Interviewer: The target is the energy transducer TonB from Parashewanella hymeniacidonis: MPINAAGKFNQYWITEKDQQNTILTLKQRNLLQKHSVKVVATYLVDSNGNVYDVKITESNGEGLFAEKVKLSLQRRVYKPAKTNPNRQPVYNRSQAEFAINKK

The starting binder is an antibody Fv, numbered sequentially along each chain: VH: EVQLVESGGGVVQPGGSLRLSCVASGFTFSNSGMNWVRQAPGKGLEWVAFVLGRNGFDYYAESVRGRFTISRDDSKNTVFLQMDSLRPEDTAIYYCAKVKFDGFFFFDNIVLDHWGQGTLVTVSS VL: QSALTQPASVSGSPGQSITISCTGTSSDIGGYNDVSWYRQHPGEAPKAIIFDDSRRLSGISNRFSGSKFGNTASLTISGLQAEDEADYYCAAYLGFGRWLFGGGTKVTVL

Where do they meet?

Designer: Heavy-chain CDR-H3 runs along a target strand, pairing backbones at Gln95, Glu97 and Ala99, and reaches the helix bearing Val69 and Leu73. The light chain meets Glu97 and the target's N-terminal region. All structures and binding effects here are a model's predictions, not measurements.

Interviewer: Does heavy-chain F107Y, in CDR-H3, help or hurt?

Designer: It is predicted to hurt. Phe107 lies against target Gln95 and Glu97, with a backbone hydrogen bond to Gln95. Tyrosine keeps only the Glu97 contact, and the binder shifts, also losing its backbone bond to target Ala99.

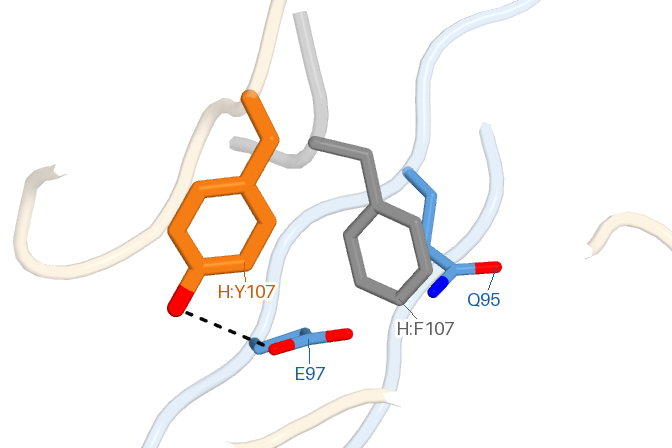
Heavy-chain F107Y beside target Gln95 and Glu97, with the old side chain gray, the new one orange and target residues blue. Dashes in these pictures mark polar contacts in a single prediction; the description keeps to bonds found in a majority of the models.

Interviewer: Up, down or flat for heavy-chain G103I, in the same loop?

Designer: Far down, in the prediction. Gly103 pairs backbones with target Ala99, but with isoleucine the model finds no reliable placement for the binder. This version of the loop may not accommodate a branched side chain.

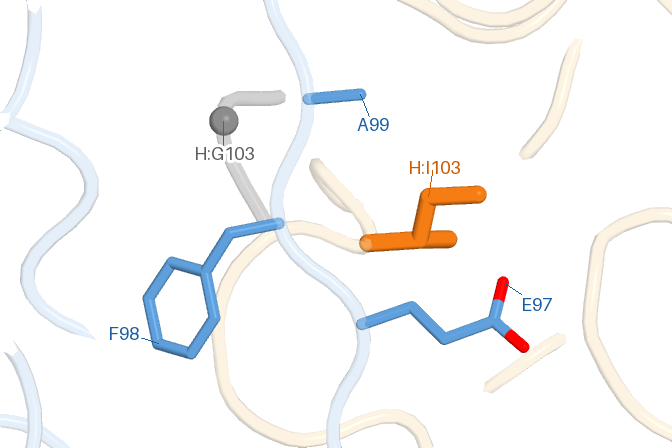
Heavy-chain G103I laid onto the earlier design's pose, near target Glu97, Phe98 and Ala99.

Interviewer: Is binding preserved, improved or reduced by heavy-chain D102P?

Designer: Reduced, the model says. Asp102 grazes target Thr22, while proline grazes Asp18. Proline restricts the backbone, which may explain why the binder moves and heavy-chain Gly103 loses its bond to target Ala99.

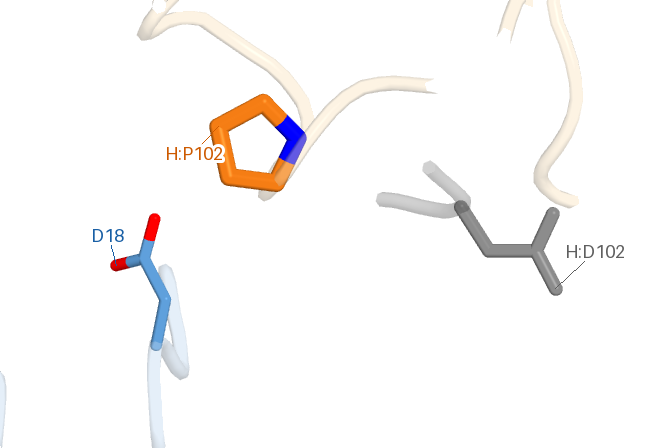
Heavy-chain D102P near target Asp18, with the old binder laid onto the new pose.

Interviewer: Does heavy-chain S30Q, in CDR-H1, help or hurt?

Designer: Neither, as modelled. Serine only brushes target Asn101. The glutamine variant makes a backbone-mediated hydrogen bond there, to no evident benefit, so the starting design remains the baseline.

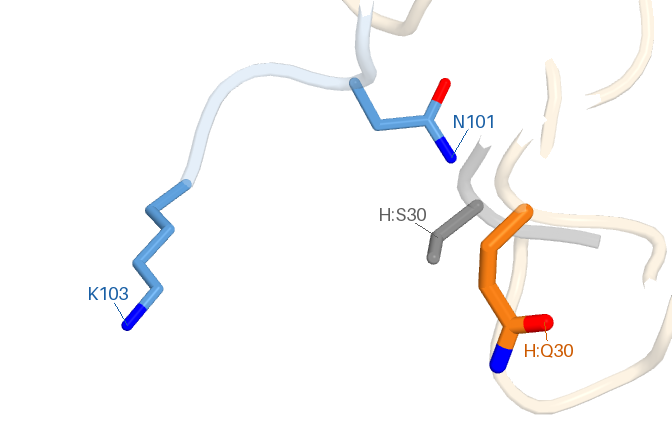
Heavy-chain S30Q near target Asn101 and Lys103.

Interviewer: Up, down or flat for heavy-chain L52Q/light-chain Y93W?

Designer: Predicted binding goes far down, with no dependable complex. Leu52 in CDR-H2 rests against target Ala99, and Tyr93 in CDR-L3 hydrogen-bonds to target Glu97. One swap makes a greasy contact polar and the other removes a hydroxyl. Either could be responsible.

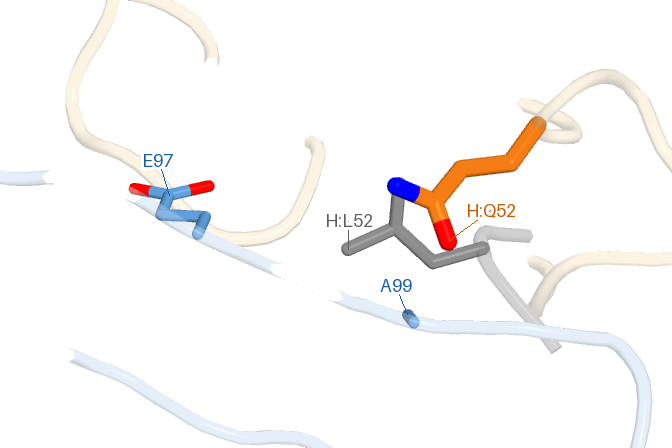
Heavy-chain L52Q near target Glu97 and Ala99.

Interviewer: How does binding fare with heavy-chain G103A/F105Y?

Designer: It is predicted to be greatly reduced. Gly103 and Phe105 pair backbones with target Ala99 and Glu97, respectively. With both enlarged, the model cannot settle on an arrangement, and the effects can't be separated.

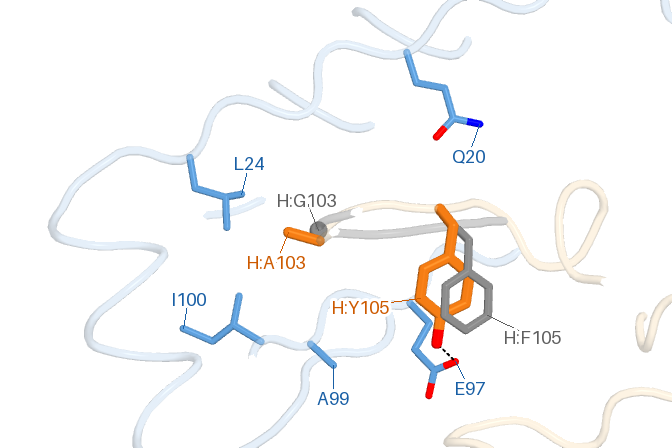
Heavy-chain G103A/F105Y near target Gln20, Leu24, Glu97, Ala99 and Ile100.

Interviewer: Does heavy-chain F106W/F107Y help or hurt?

Designer: It helps in the model and becomes the baseline. Trp106 fills phenylalanine's place among target Val69, Leu73, Arg76 and Ala96, trading Gln20 for Gln95 and hydrogen-bonding to Ser72. Tyr107 now keeps the backbone bond to target Gln95, reaches Lys38 and hydrogen-bonds to Glu97. Since F107Y alone hurt, the larger tryptophan may position it better, though F106W alone is untested.

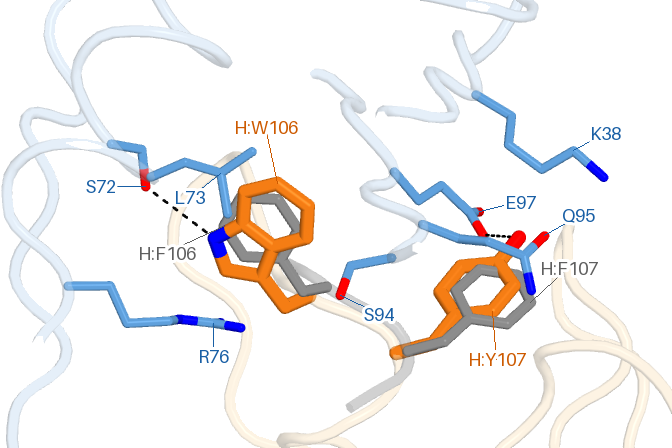
Heavy-chain F106W/F107Y among target Lys38, Ser72, Leu73, Arg76, Ser94, Gln95 and Glu97.

Interviewer: Up, down or flat for heavy-chain F101G/W106I?

Designer: Sharply down, by prediction. Phe101 touches target Ala99 and Asn101, whereas glycine holds no lasting contact. Ile106 still reaches target Val69, Leu73 and Ala96 but loses Ser72, Ser94 and Gln95. The binder moves, and heavy-chain Gly103 unpairs from target Ala99. Losing either ring could loosen the loop.

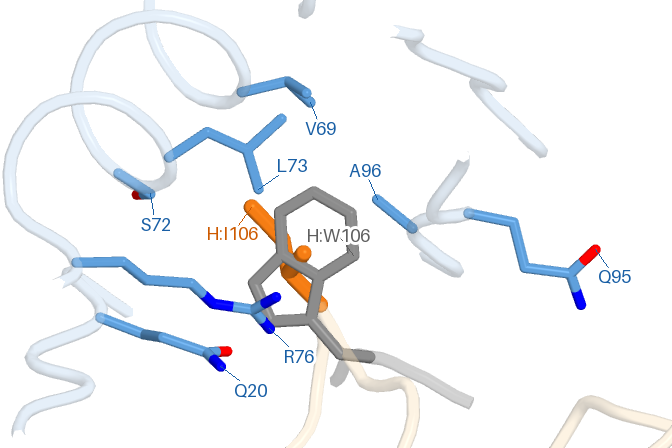
Heavy-chain W106I among target Gln20, Val69, Ser72, Leu73, Arg76, Gln95 and Ala96.

Interviewer: Is binding preserved, improved or reduced by heavy-chain G103I on this baseline?

Designer: Improved, the model predicts, and the swap stays. Ile103 keeps glycine's backbone bond to target Ala99 and adds hydrophobic contact with Leu24 and Ile100. The same swap did very badly before, so heavy-chain Trp106 and Tyr107 presumably seat the loop in a way that lets isoleucine fit.

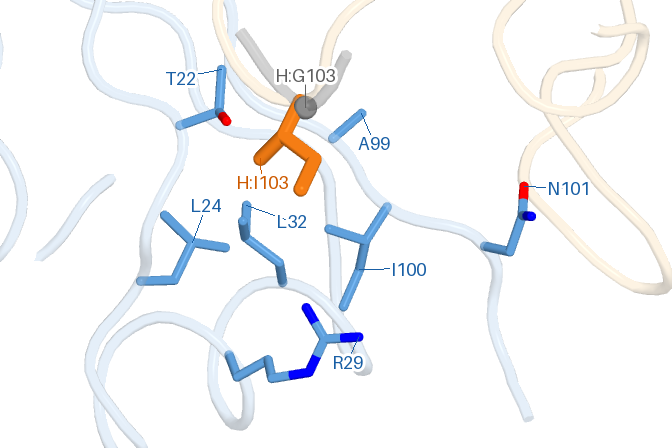
Heavy-chain G103I among target Thr22, Leu24, Arg29, Leu32, Ala99, Ile100 and Asn101.

Interviewer: Does heavy-chain N55D/light-chain S54Y help or hurt?

Designer: Neither, computationally, so it is left out. Heavy-chain position 55 in CDR-H2 only skims target Lys102, with or without a negative charge. In CDR-L2, Ser54's hydrogen bond to target Asn10 gives way to tyrosine lying against Asn10 and Ile14 and bonding to Thr15's backbone, perhaps an even trade.

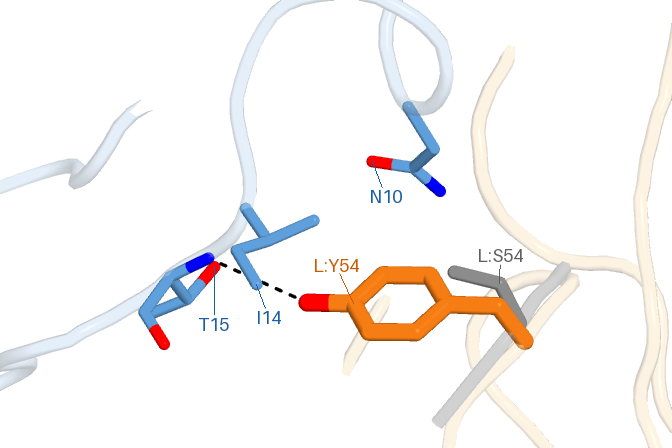
Light-chain S54Y near target Asn10, Ile14 and Thr15.

Interviewer: Up, down or flat for heavy-chain D102P/D108N?

Designer: Up, as predicted, making this the baseline. Asp108 forms a salt bridge with target Arg76 but also sits near the like-charged Asp18. Asparagine gives up both and makes no persistent contact. Pro102 leaves target Thr22, which heavy-chain Ile103 picks up. Relieved repulsion may contribute, but D102P alone hurt on an earlier baseline, and neither swap is isolated here.

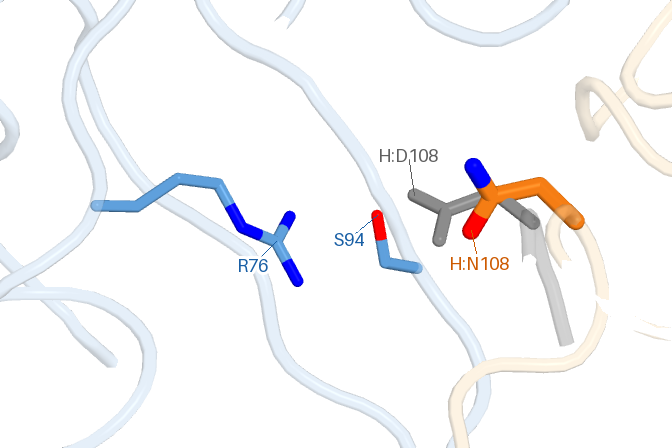
Heavy-chain D108N near target Arg76 and Ser94.

Interviewer: How does binding fare with light-chain G31Y/Y93D?

Designer: It is expected to be much reduced, as no convincing complex emerges. Gly31 in CDR-L1 sits near target Ala6, Gly7 and Arg93, where a ring might be crowded. Asp93 replaces the tyrosine's hydrogen bond to target Glu97 with a potentially repulsive charge. Either could do the damage.

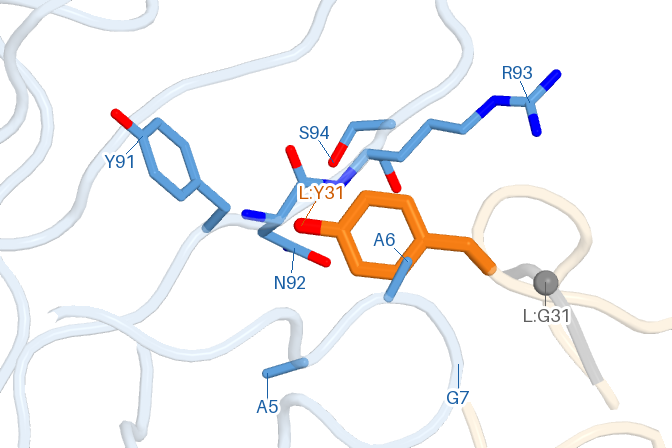
Light-chain G31Y laid onto the earlier design's pose, near target Ala5 to Gly7 and Tyr91 to Ser94.

Interviewer: Does heavy-chain F105N/light-chain D53N help or hurt?

Designer: It hurts badly in the prediction. Asn105 keeps the backbone bond to target Glu97 but lacks the ring that covered it, and heavy-chain Phe104 leaves target Lys68 and Val69. Light-chain position 53 is barely in reach of the target either way, so I suspect the missing ring, without proof.

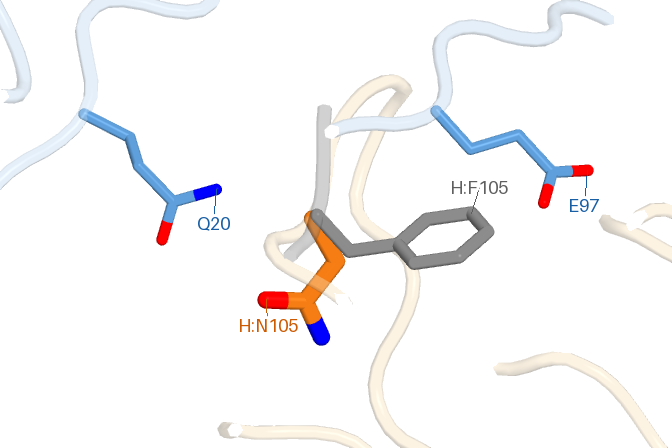
Heavy-chain F105N near target Gln20 and Glu97.

Interviewer: Up, down or flat for light-chain S54N?

Designer: Flat, as modelled, and the baseline stands. Asparagine hydrogen-bonds to target Asn10 as serine does, with a little more contact. This position seems tolerant.

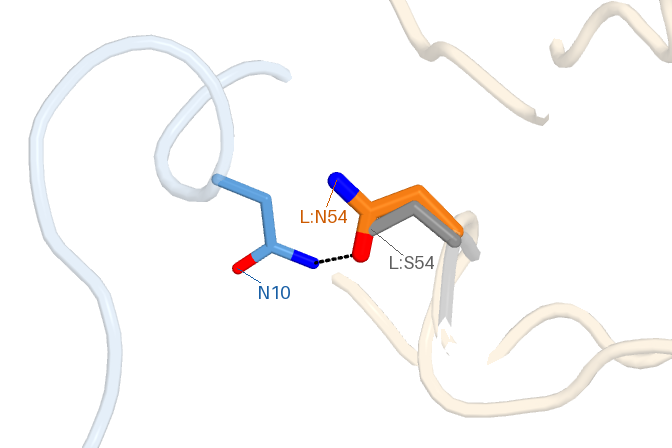
Light-chain S54N beside target Asn10.

Interviewer: Is binding preserved, improved or reduced by light-chain N33W/F96R?

Designer: Heavily reduced, the model says. Phe96 in CDR-L3 spreads across target Ser36, Val37, Lys38 and Glu97. Arginine keeps the backbone bond to Glu97 and bonds to Ser36, but loses that broad contact and brings positive charge near Lys38. In CDR-L1, Asn33 grazes target Asn10, while tryptophan finds no stable partner. Either swap may contribute.

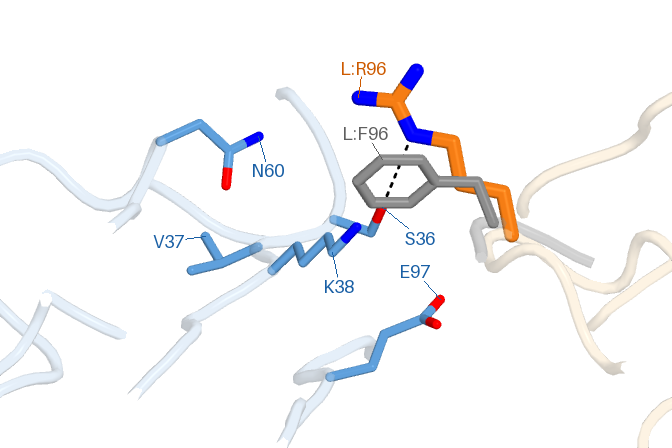
Light-chain F96R near target Ser36, Val37, Lys38, Asn60 and Glu97.

Interviewer: Does light-chain D52N, in CDR-L2, help or hurt?

Designer: It is predicted to hurt. Both residues make a backbone-mediated hydrogen bond with target Asn10, so the local contact doesn't explain it. Elsewhere, light-chain Tyr32 trades target Ser94 and Gln95 for Ala6, and heavy-chain Phe104 loses target Val69.

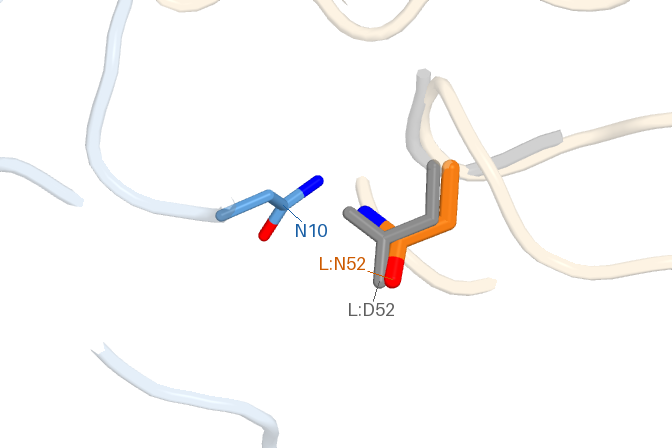
Light-chain D52N beside target Asn10.

Interviewer: Which design comes out best overall?

Designer: The one carrying heavy-chain D102P/G103I/F106W/F107Y/D108N, all in CDR-H3. It is predicted to bind far better than the start, with a confidently modelled interface: VH: EVQLVESGGGVVQPGGSLRLSCVASGFTFSNSGMNWVRQAPGKGLEWVAFVLGRNGFDYYAESVRGRFTISRDDSKNTVFLQMDSLRPEDTAIYYCAKVKFPIFFWYNNIVLDHWGQGTLVTVSS VL: QSALTQPASVSGSPGQSITISCTGTSSDIGGYNDVSWYRQHPGEAPKAIIFDDSRRLSGISNRFSGSKFGNTASLTISGLQAEDEADYYCAAYLGFGRWLFGGGTKVTVL

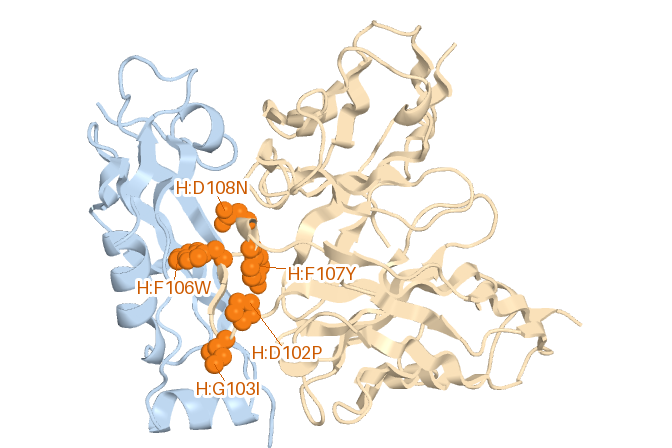
The whole final complex, with the target pale blue, the binder pale orange and side chains that differ from the start as orange spheres.

Interviewer: What does this target want from a binder?

Designer: The predictions favor a loop that pairs backbones with target Ala99, Glu97 and Gln95 through heavy-chain positions 103, 105 and 107, and covers the surrounding surface with large side chains. In the heavy chain, that means Phe104 and Trp106 against the target helix, Phe105 and Tyr107 over target Glu97, and Phe101 by target Ala99. With Trp106 and Tyr107 present, Ile103 suits target Leu24 and Ile100. Pro102 and a neutral Asn108 are favored as a pair.

In the light chain, the predictions favor keeping Asp52, Tyr93 for its hydrogen bond to target Glu97, and Phe96 across target Ser36 to Lys38. Heavy-chain position 30 and light-chain position 54 look permissive.

They argue against replacing the central rings with small or charged residues, although that evidence comes from paired swaps. They also warn against judging a CDR-H3 swap in only one setting, since its predicted effect can reverse when its neighbors change.